# Nanobody variants against a DUF5063 domain-containing protein

The target was a DUF5063 domain-containing protein from Gammaproteobacteria.

Target sequence: MNIEASIKEFVDFILVESVDGDDLGLLLEHLDKLPIIVSSAKFTFDEKEYADTPSKDYKTIRSKIESRFPKIGYYNTVLEISEKLENTEISVGDAVDDLADIVGDLLDVLWYFKNTSEDDALWHLEQSYISHWGLHLRSIQLYLHDLWW

Starting nanobody, numbered sequentially rather than by an antibody scheme: QVQLVESGGGLVQPGGSLRLSCAASGFDLSDYTMNWVRQPPGKGLEWVSDIHGFFDYTTYADSVEGRFTIIRDNDKKMVYLQMTSLKTEDTAVYYCARGDWFESAADNLGLLDYEGQGTQVTVSS

In silico complex, binder last:
């Protein structure tokens, strides 16, 4: 698997590709591939110190996602998943923000592929999945699954 | 229909300043890395600068870094090149060109789409 190309394909689909109509099925298909891409990453930790990624134009990113997927929006979810079944707090998910957070972190990964090393980029792919966009992915997948029915 | 229209060139003395403009139409400016490329007299194309579609990220050729600034206004569909401390070697026709949203064209100008006529910058005493 070419991991860089697969990530670029996902970002291109979300932010750049123009398709006729609102195709939640294609969106779900692309989202379902991401954990497989992460699980295929093989790397050795790169100990070199590198510059931070540049800031992103989140306003533009969010606006493009809203335009691309006009039928997604806010949904109810829980604040924290745990085995503690008492005192569960309801929260509000934002599907556009979920996609923006996923794409934002994956843009950083693509930047690392170009500006650091393959091993560093793959480490960031795994770490950002574990610590940040992985939760957004699972949250939006559940929402979209329910919306699909 | 994709259009890129460059303007703002002219005759200027060494040490002077100019701002080039590129009016873009027919596409979403934020979907692309936008580039300035120049052709000095009797020479081939030389990459000058780019501004990324989704990052607040600009890069510059070594020869212009610190003197030139690329600016993008997505709302007005304009790309600018603010040039300061101009030198005679900056004399060239300047083109605005559309690149891939991710891949840099600094090492491969064949990746760029050129649609405009360019604008002449002449730096002379």
């Amino acid at each position: 698997m070419n991991i860089e190309a697969s990530i670029k394909e996902f970002v291109d689909f979300i932010l750049v590709e123009s398709v006729d109509g609102d195709d939640l099925g294609l969106l779900l298909e692309h989202l379902d591939k991401l954990p497989i891409i992460v699980s295929s990453a093989k790397f050795t930790f790169d100990e070199k110190e590198y510059a931070d990624t540049p800031s992103k134009d989140y306003k533009t990113i969010r606006s493009k996602i809203e335009s691309r997927f006009p039928k997604i929006g806010y949904y109810n979810t829980v604040l924290e998943i745990s085995e503690k079944l008492e005192n569960t707090e309801i929260s509000v998910g934002d599907a556009v923000d979920d996609l923006a957070d996923i794409v934002g972190d994956l843009l950083d990964v693509l930047w690392y592929f170009k500006n650091t090393s393959e091993d560093d980029a793959l480490w960031h792919l795994e770490q950002s999945y574990i610590s940040h966009w992985g939760l957004h992915l699972r949250s939006i997948q559940l929402y979209l699954h329910d919306l699909w029915w | 229909q994709v259009q890129l229209v460059e303007s703002g060139g002219g005759l200027v003395q060494p040490g002077g300043s100019l701002r080039l403009s590129c009016a873009a139409s027919g596409f979403d400016l934020s979907d692309y890395t936008m580039n300035w490329v120049r052709q000095p007299p009797g020479k081939g194309l030389e990459w000058v600068s780019d501004i990324h579609g989704f990052f607040d990220y600009t890069t510059y050729a070594d020869s212009v870094e610190g003197r030139f600034t690329i600016i993008r206004d997505n709302d007005k569909k304009m790309v600018y090149l603010q040039m300061t401390s101009l030198k005679t070697e900056d004399t060239a026709v300047y083109y605005c060109a559309r690149g891939d949203w991710f891949e840099s064209a600094a090492d491969n100008l064949g990746l760029l789409d050129y649609e405009g006529q360019g604008t002449q910058v002449t730096v002379s005493s």

All structures and binding outcomes here were computed, not measured.

## CDR2 and the target loop

The first step, Asp56→Thr in the binder's CDR2, gave a higher predicted affinity. Asp56 had hydrogen-bonded to Ser55 in a target loop, but its negative charge lay close to that of target Asp57. Threonine kept the backbone pairing with Ser55 and packed along the loop from Ser55 to Asp57. Relief of the repulsion, together with the closer fit, probably explained the gain, and this variant became the working design.

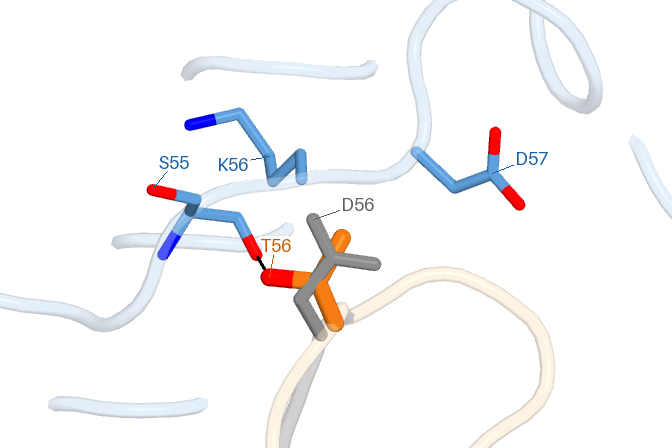
Asp56→Thr beside target Ser55, Lys56 and Asp57, with the old side chain in gray, the new one in orange and target residues in blue. These views use one predicted model apiece and draw its polar contacts as dashes; the text counts only contacts that most of the models share.

## CDR3 on the helices and CDR2 on the loop

Trp101→Lys, in CDR3, made the nanobody far less likely to bind, by the model. The tryptophan had lain against Lys8, Val11, Asp12 and Val16 on a target helix and hydrogen-bonded to Asp12. With lysine, the complex could not be modelled reliably. Losing a broad ring and bringing a positive charge toward target Lys8 were both plausible causes. Trp101 stayed.

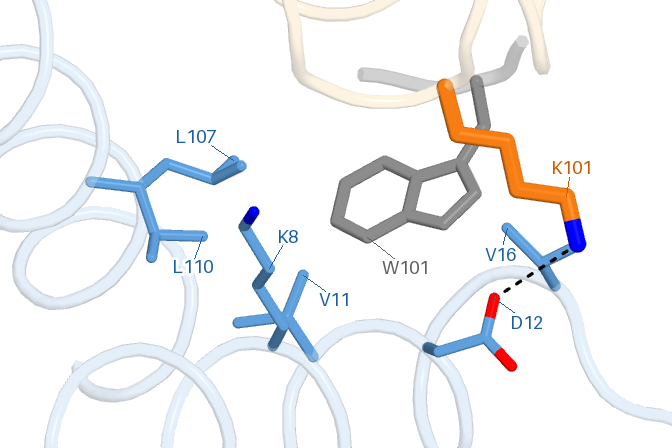
Trp101→Lys with target Lys8, Val11, Asp12, Val16, Leu107 and Leu110.

After Tyr57→Met in CDR2, predicted affinity was about the same. Methionine rested on target Pro54 as tyrosine had, which suggested that this contact did not require an aromatic ring. The working design kept Tyr57.

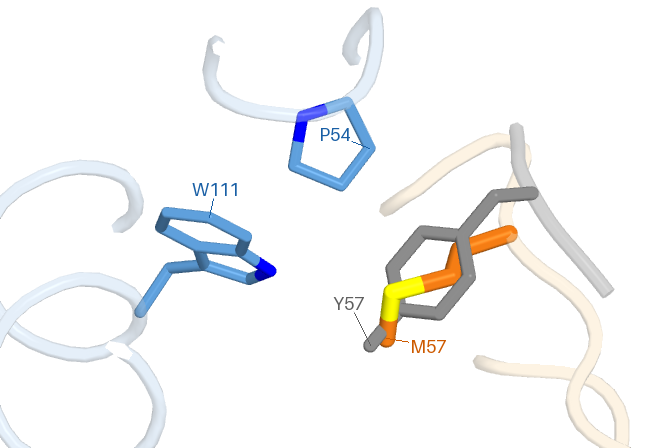
Tyr57→Met near target Pro54 and Trp111.

The next step paired Thr56→Asp with Glu103→Asp, and the variant was about as likely to bind, by the model. Asp56 still hydrogen-bonded to target Ser55 but lacked threonine's packing along the loop. In CDR3, Glu103 had formed salt bridges with target Lys8 and Lys114, whereas the shorter aspartate reached only Lys114. Binder Tyr57 gained a hydrogen bond to target Asn115. The contacts did not settle why restoring Asp56 carried no clear cost in this pairing, and neither edit was kept.

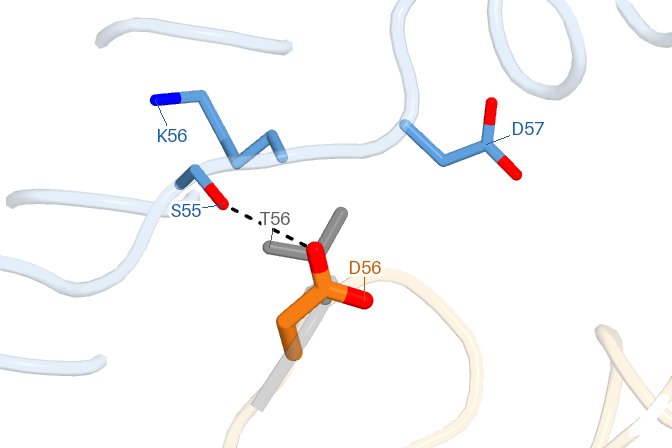
Thr56→Asp beside target Ser55, Lys56 and Asp57.

Predicted affinity was lower with Asp100→Tyr in CDR3. The aspartate had formed a salt bridge with target Lys8, while tyrosine found no lasting partner. Neighbouring Trp101 also lost its packing against target Lys8 and Asp12, so the acid may have both paired with the lysine and held it against the tryptophan. Asp100 was retained.

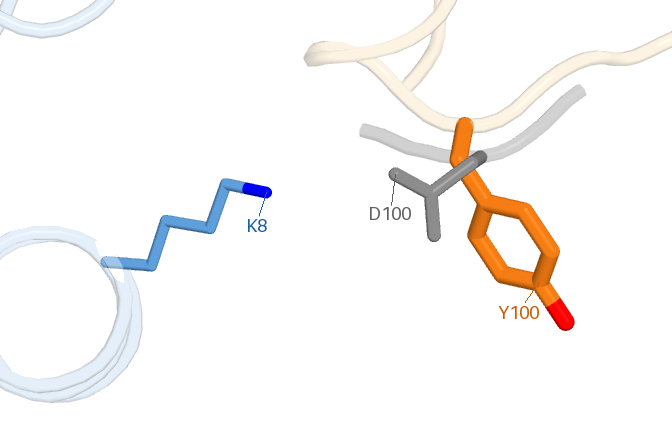
Asp100→Tyr with target Lys8.

Trp101→Tyr left predicted affinity essentially unchanged. Tyrosine preserved the hydrogen bond to target Asp12 and the packing against Val11 and Val16, and it touched Leu107 while giving up Lys8. Set beside the lysine variant, this suggested that the site suited an aromatic ring bearing a hydrogen-bond donor. The working design continued with tryptophan.

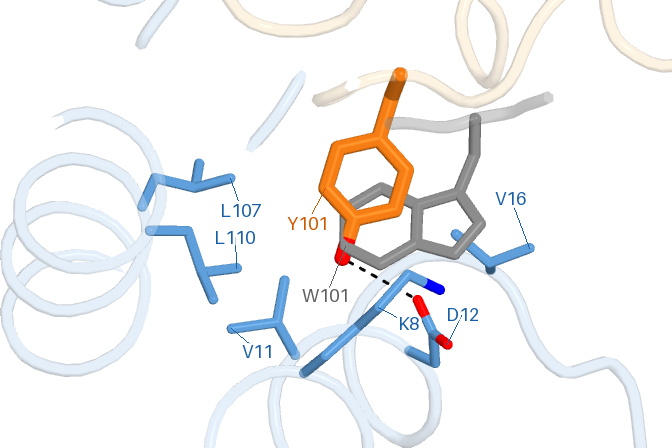
Trp101→Tyr among target Lys8, Val11, Asp12, Val16, Leu107 and Leu110.

With Phe55→Ser in CDR2, the design was less likely to bind, by the model. Phenylalanine had spanned two parts of the target, touching Pro54 and Lys56 in the loop and Leu107 and Trp111 on a helix. Serine only grazed the loop and fell short of the helix, probably leaving that nonpolar surface uncovered. The edit was dropped.

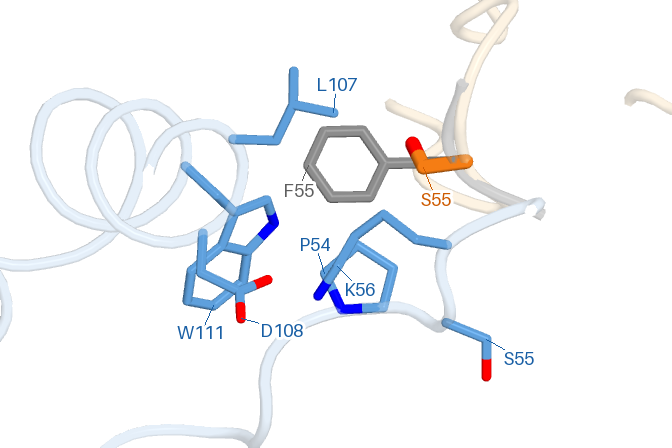
Phe55→Ser with target Pro54, Ser55, Lys56, Leu107, Asp108 and Trp111.

## CDR1 and the edge of CDR2

Combining Ser30→Arg in CDR1 with Thr56→Asp lowered predicted affinity. Ser30 had only brushed target Thr60 and Lys64; arginine leaned on Thr60 but placed its positive charge near Lys64. Asp56 again lacked threonine's packing, and binder Phe54 lost its backbone hydrogen bond to target Asp57 along with its contacts to Thr60 and Ile61. Repulsion from Lys64 was a reasonable suspect, though the arginine was never tested alone. Both edits were discarded.

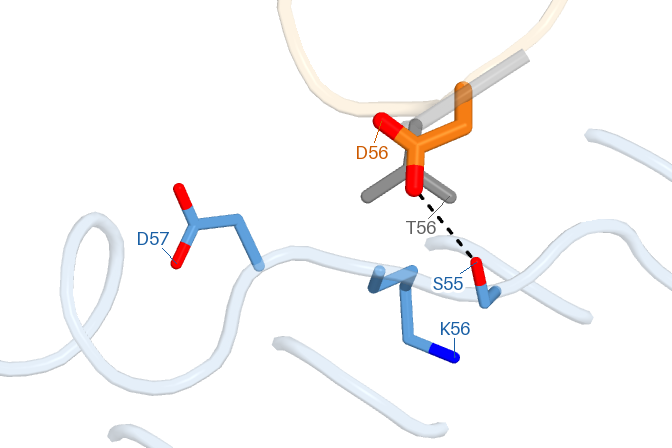
The Thr56→Asp edit with target Ser55, Lys56 and Asp57.

Tyr57→Leu made no appreciable difference to predicted affinity. Leucine took over the contact with target Pro54, and the rest of the interface held steady. Since tyrosine, methionine and leucine fared alike, some nonpolar bulk against the proline appeared sufficient. Tyr57 remained.

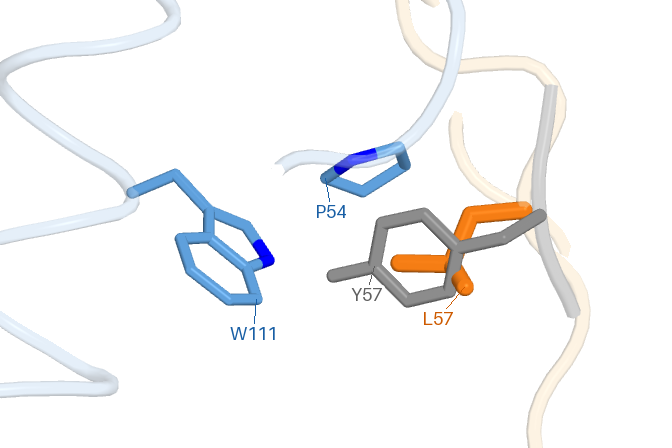
Tyr57→Leu near target Pro54 and Trp111.

## CDR3 between target Glu4 and Lys114

Phe102→Tyr in CDR3 made the nanobody more likely to bind, by the model. The phenylalanine had sat against Lys8, Leu110 and Lys114 on the target's helices. Tyrosine kept those contacts, reached Glu4, and hydrogen-bonded to both Glu4 and the backbone of Leu110. Some packing shifted around binder Phe54 and Trp101 too, but the simplest reading was that the added hydroxyl found polar partners without dislodging the ring. Tyr102 entered the working design.

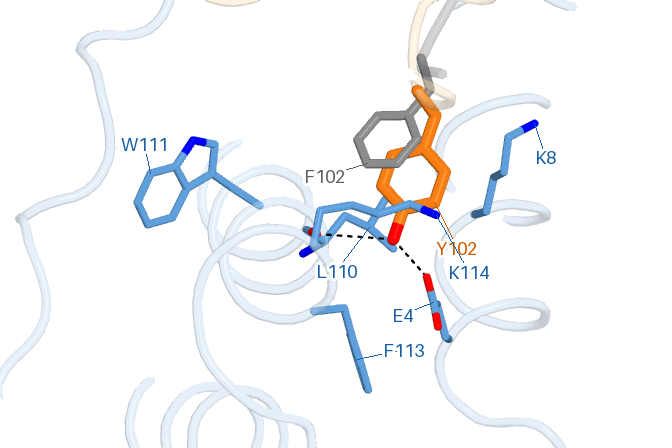
Phe102→Tyr with target Glu4, Lys8, Leu110, Trp111, Phe113 and Lys114.

When Thr56→Ser and Tyr102→Asp were made together, predicted affinity was far lower. Serine retained only the backbone pairing with target Ser55. Asp102 formed a salt bridge with target Lys8 and still touched Lys114, but lost all contact with Glu4 and Leu110. The new charge pair apparently did not offset the losses, although this step could not divide the cost between the edits. Neither was carried forward.

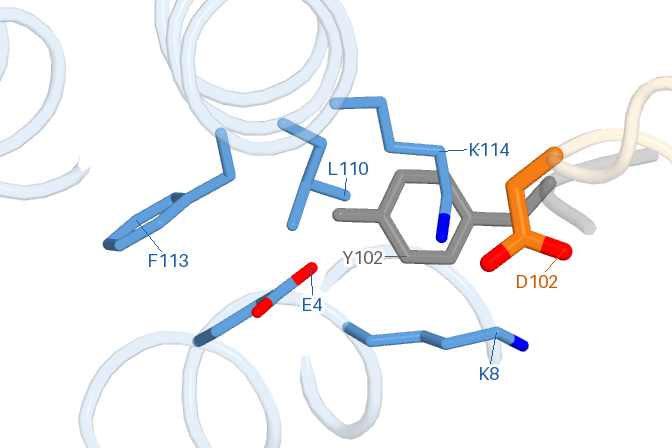
Tyr102→Asp with target Glu4, Lys8, Leu110, Phe113 and Lys114.

## CDR1 near target Leu15, Val16 and Lys64

Predicted affinity was higher after Asp31→Ser in CDR1. Aspartate had made a salt bridge with target Lys64. Serine hydrogen-bonded to that lysine instead, added a hydrogen bond to the backbone of target Leu15 and settled against Val16. A small, neutral side chain seemed to suit this partly nonpolar spot, even at the price of a charge pair. The working design took on Ser31.

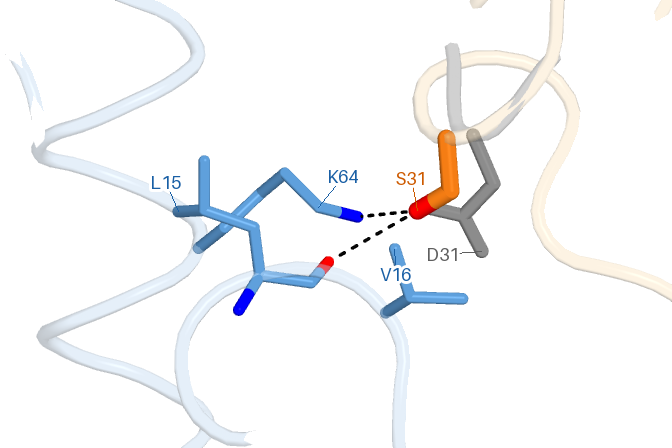
Asp31→Ser beside target Leu15, Val16 and Lys64.

At the adjacent position, Tyr32→Ser left the design less likely to bind, by the model. Tyrosine had made only glancing contact with target Val16, and serine made none that persisted, so direct contacts explained little. Nearby, binder Ser30 and Phe54 lost their contacts with target Lys64, and Ser31 lost its bond to the Leu15 backbone. The ring may have helped to position its neighbours, and it was kept.

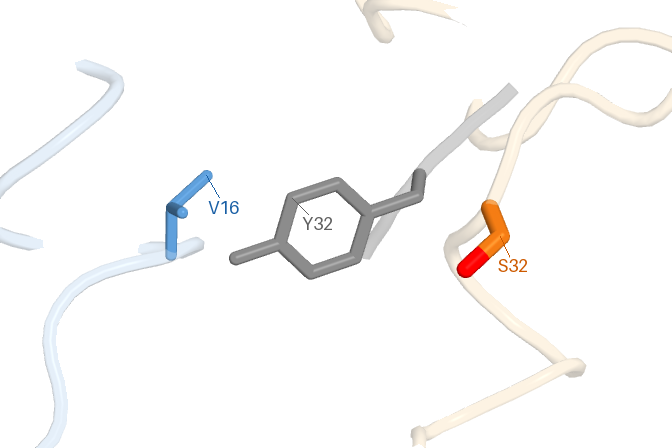
Tyr32→Ser with target Val16.

## The aromatic contacts of CDR2 and CDR3

Phe55→Leu resulted in lower predicted affinity. Leucine still touched target Pro54, Lys56 and Trp111 but did not reach Leu107, and binder Thr56 lost part of its packing on the target loop. Serine had also missed Leu107, so the position appeared to need phenylalanine's reach or flat shape as well as its hydrophobicity. Phe55 stayed.

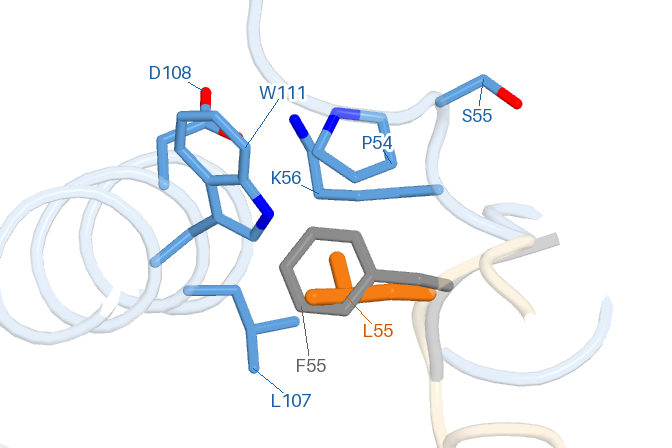
Phe55→Leu with target Pro54, Ser55, Lys56, Leu107, Asp108 and Trp111.

The variant carrying Phe54→Tyr in CDR2 was less likely to bind, by the model. Tyrosine maintained the packing against target Leu15, Lys64 and Leu107 and the backbone bond to Asp57, but lost Val16. Binder Ser31 also lost its bond to the Leu15 backbone. Unlike the hydroxyl at binder position 102, this one gained no hydrogen bond to the target, and it was probably a burden in largely nonpolar surroundings. The edit was set aside.

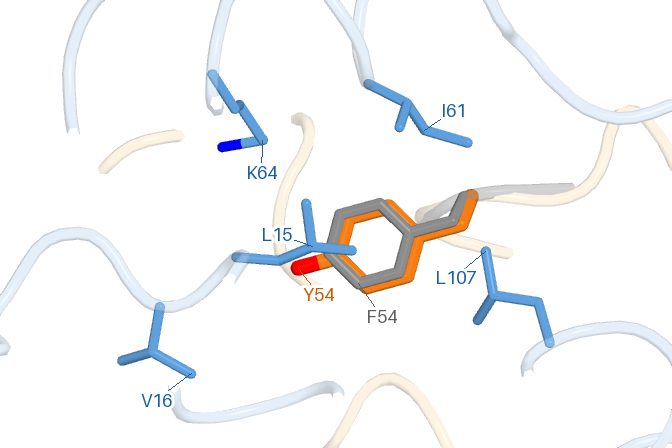
Phe54→Tyr among target Leu15, Val16, Ile61, Lys64 and Leu107.

Tyr102→Asp, this time alone, gave a far lower predicted affinity. Aspartate touched target Lys8 and Lys114, but the packing and hydrogen bonds with Glu4 and Leu110 disappeared. Contacts loosened farther away as well, including that between binder Phe55 and target Trp111. This edit could therefore have accounted for the earlier large drop without any help from Thr56→Ser. Tyr102 was retained.

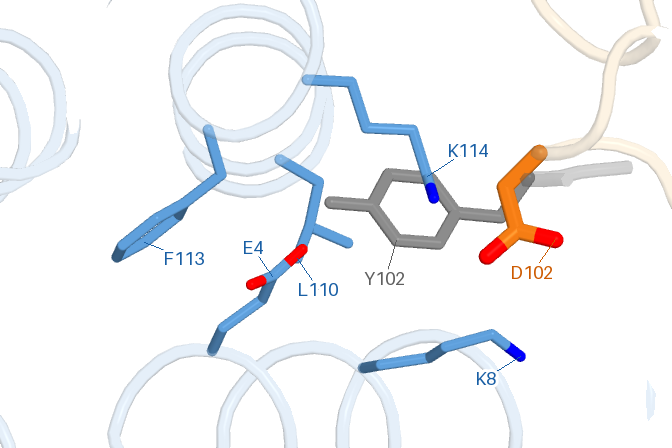
Tyr102→Asp beside target Glu4, Lys8, Leu110, Phe113 and Lys114.

## CDR1 and CDR2 along target Ser55 to Lys64

Together, Ser30→Thr and Thr56→Arg made the nanobody more likely to bind, by the model. Thr30 kept serine's hydrogen bond to target Lys64 and added packing against Thr60. Arg56 preserved the backbone pairing with target Ser55, hydrogen-bonded to the backbone of Lys56 and formed a salt bridge with Asp57, although binder Phe54 lost its backbone bond to that residue. A positive charge plausibly suited the place where aspartate had once faced a like charge, but neither edit was tested separately. Both joined the working design.

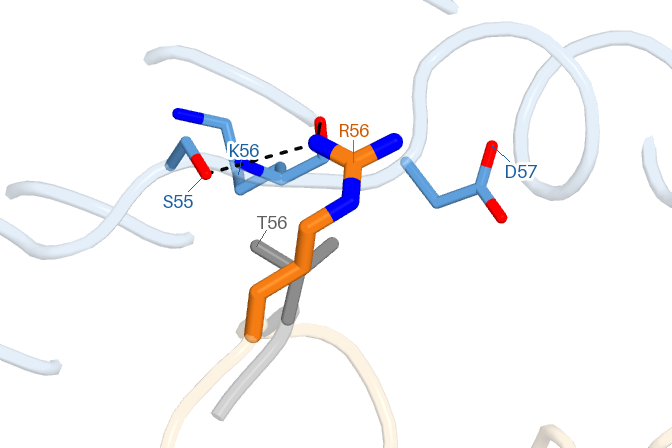
Thr56→Arg beside target Ser55, Lys56 and Asp57.

With Gly53→Pro in CDR2, predicted affinity was higher. Neither residue made sustained contact with the target, so the effect was presumably indirect. Binder Phe54 regained its backbone bond to target Asp57 while losing touch with Val16, and Arg56 gave up a hydrogen bond to target Ser55 but kept the backbone pairing. Proline restricts a backbone far more than glycine does and may have steadied CDR2 in its bound shape. The edit was kept.

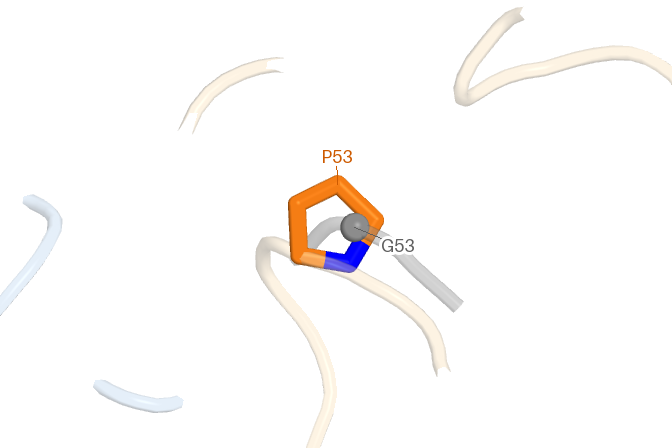
Gly53→Pro, with no target residue close enough to be drawn.

## The whole interface

The best design overall carried Ser30→Thr, Asp31→Ser, Gly53→Pro, Asp56→Arg and Phe102→Tyr. Its predicted affinity was far higher than that of the start, and its interface was modelled with confidence.

Final sequence: QVQLVESGGGLVQPGGSLRLSCAASGFDLTSYTMNWVRQPPGKGLEWVSDIHPFFRYTTYADSVEGRFTIIRDNDKKMVYLQMTSLKTEDTAVYYCARGDWYESAADNLGLLDYEGQGTQVTVSS

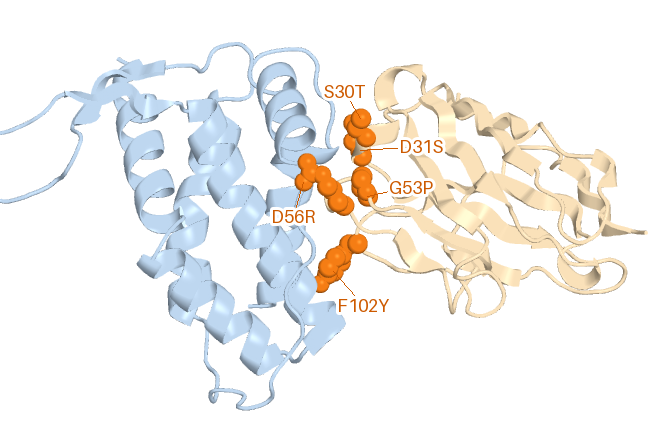
The final complex, with the target in pale blue, the binder in pale orange and side chains that differ from the start as orange spheres.

The predictions favored an interface carried by aromatic binder residues. Phe54 lay against target Leu15, Ile61, Lys64 and Leu107, while Phe55 linked the target loop to Leu107 and Trp111. Position 101 accepted tryptophan or tyrosine, either of which hydrogen-bonded to target Asp12. Position 102 did best with tyrosine, which reached target Glu4 and the Leu110 backbone.

Around these rings, the predictions favored an acid at binder position 100 facing target Lys8, and small hydroxyl-bearing residues at 30 and 31 near target Lys64. At 56, beside target Asp57, they preferred threonine or, alongside Thr30, arginine. Tyr32 and Pro53 seemed to support the binder's loops, while position 57 tolerated each of the largely nonpolar side chains tried.

The changes most clearly to avoid, by the model, were lysine at 101 and aspartate at 102. Smaller side chains at 55, serine at 32 and tyrosine at 54 or 100 were also disfavored, as was arginine at 30 paired with aspartate at 56.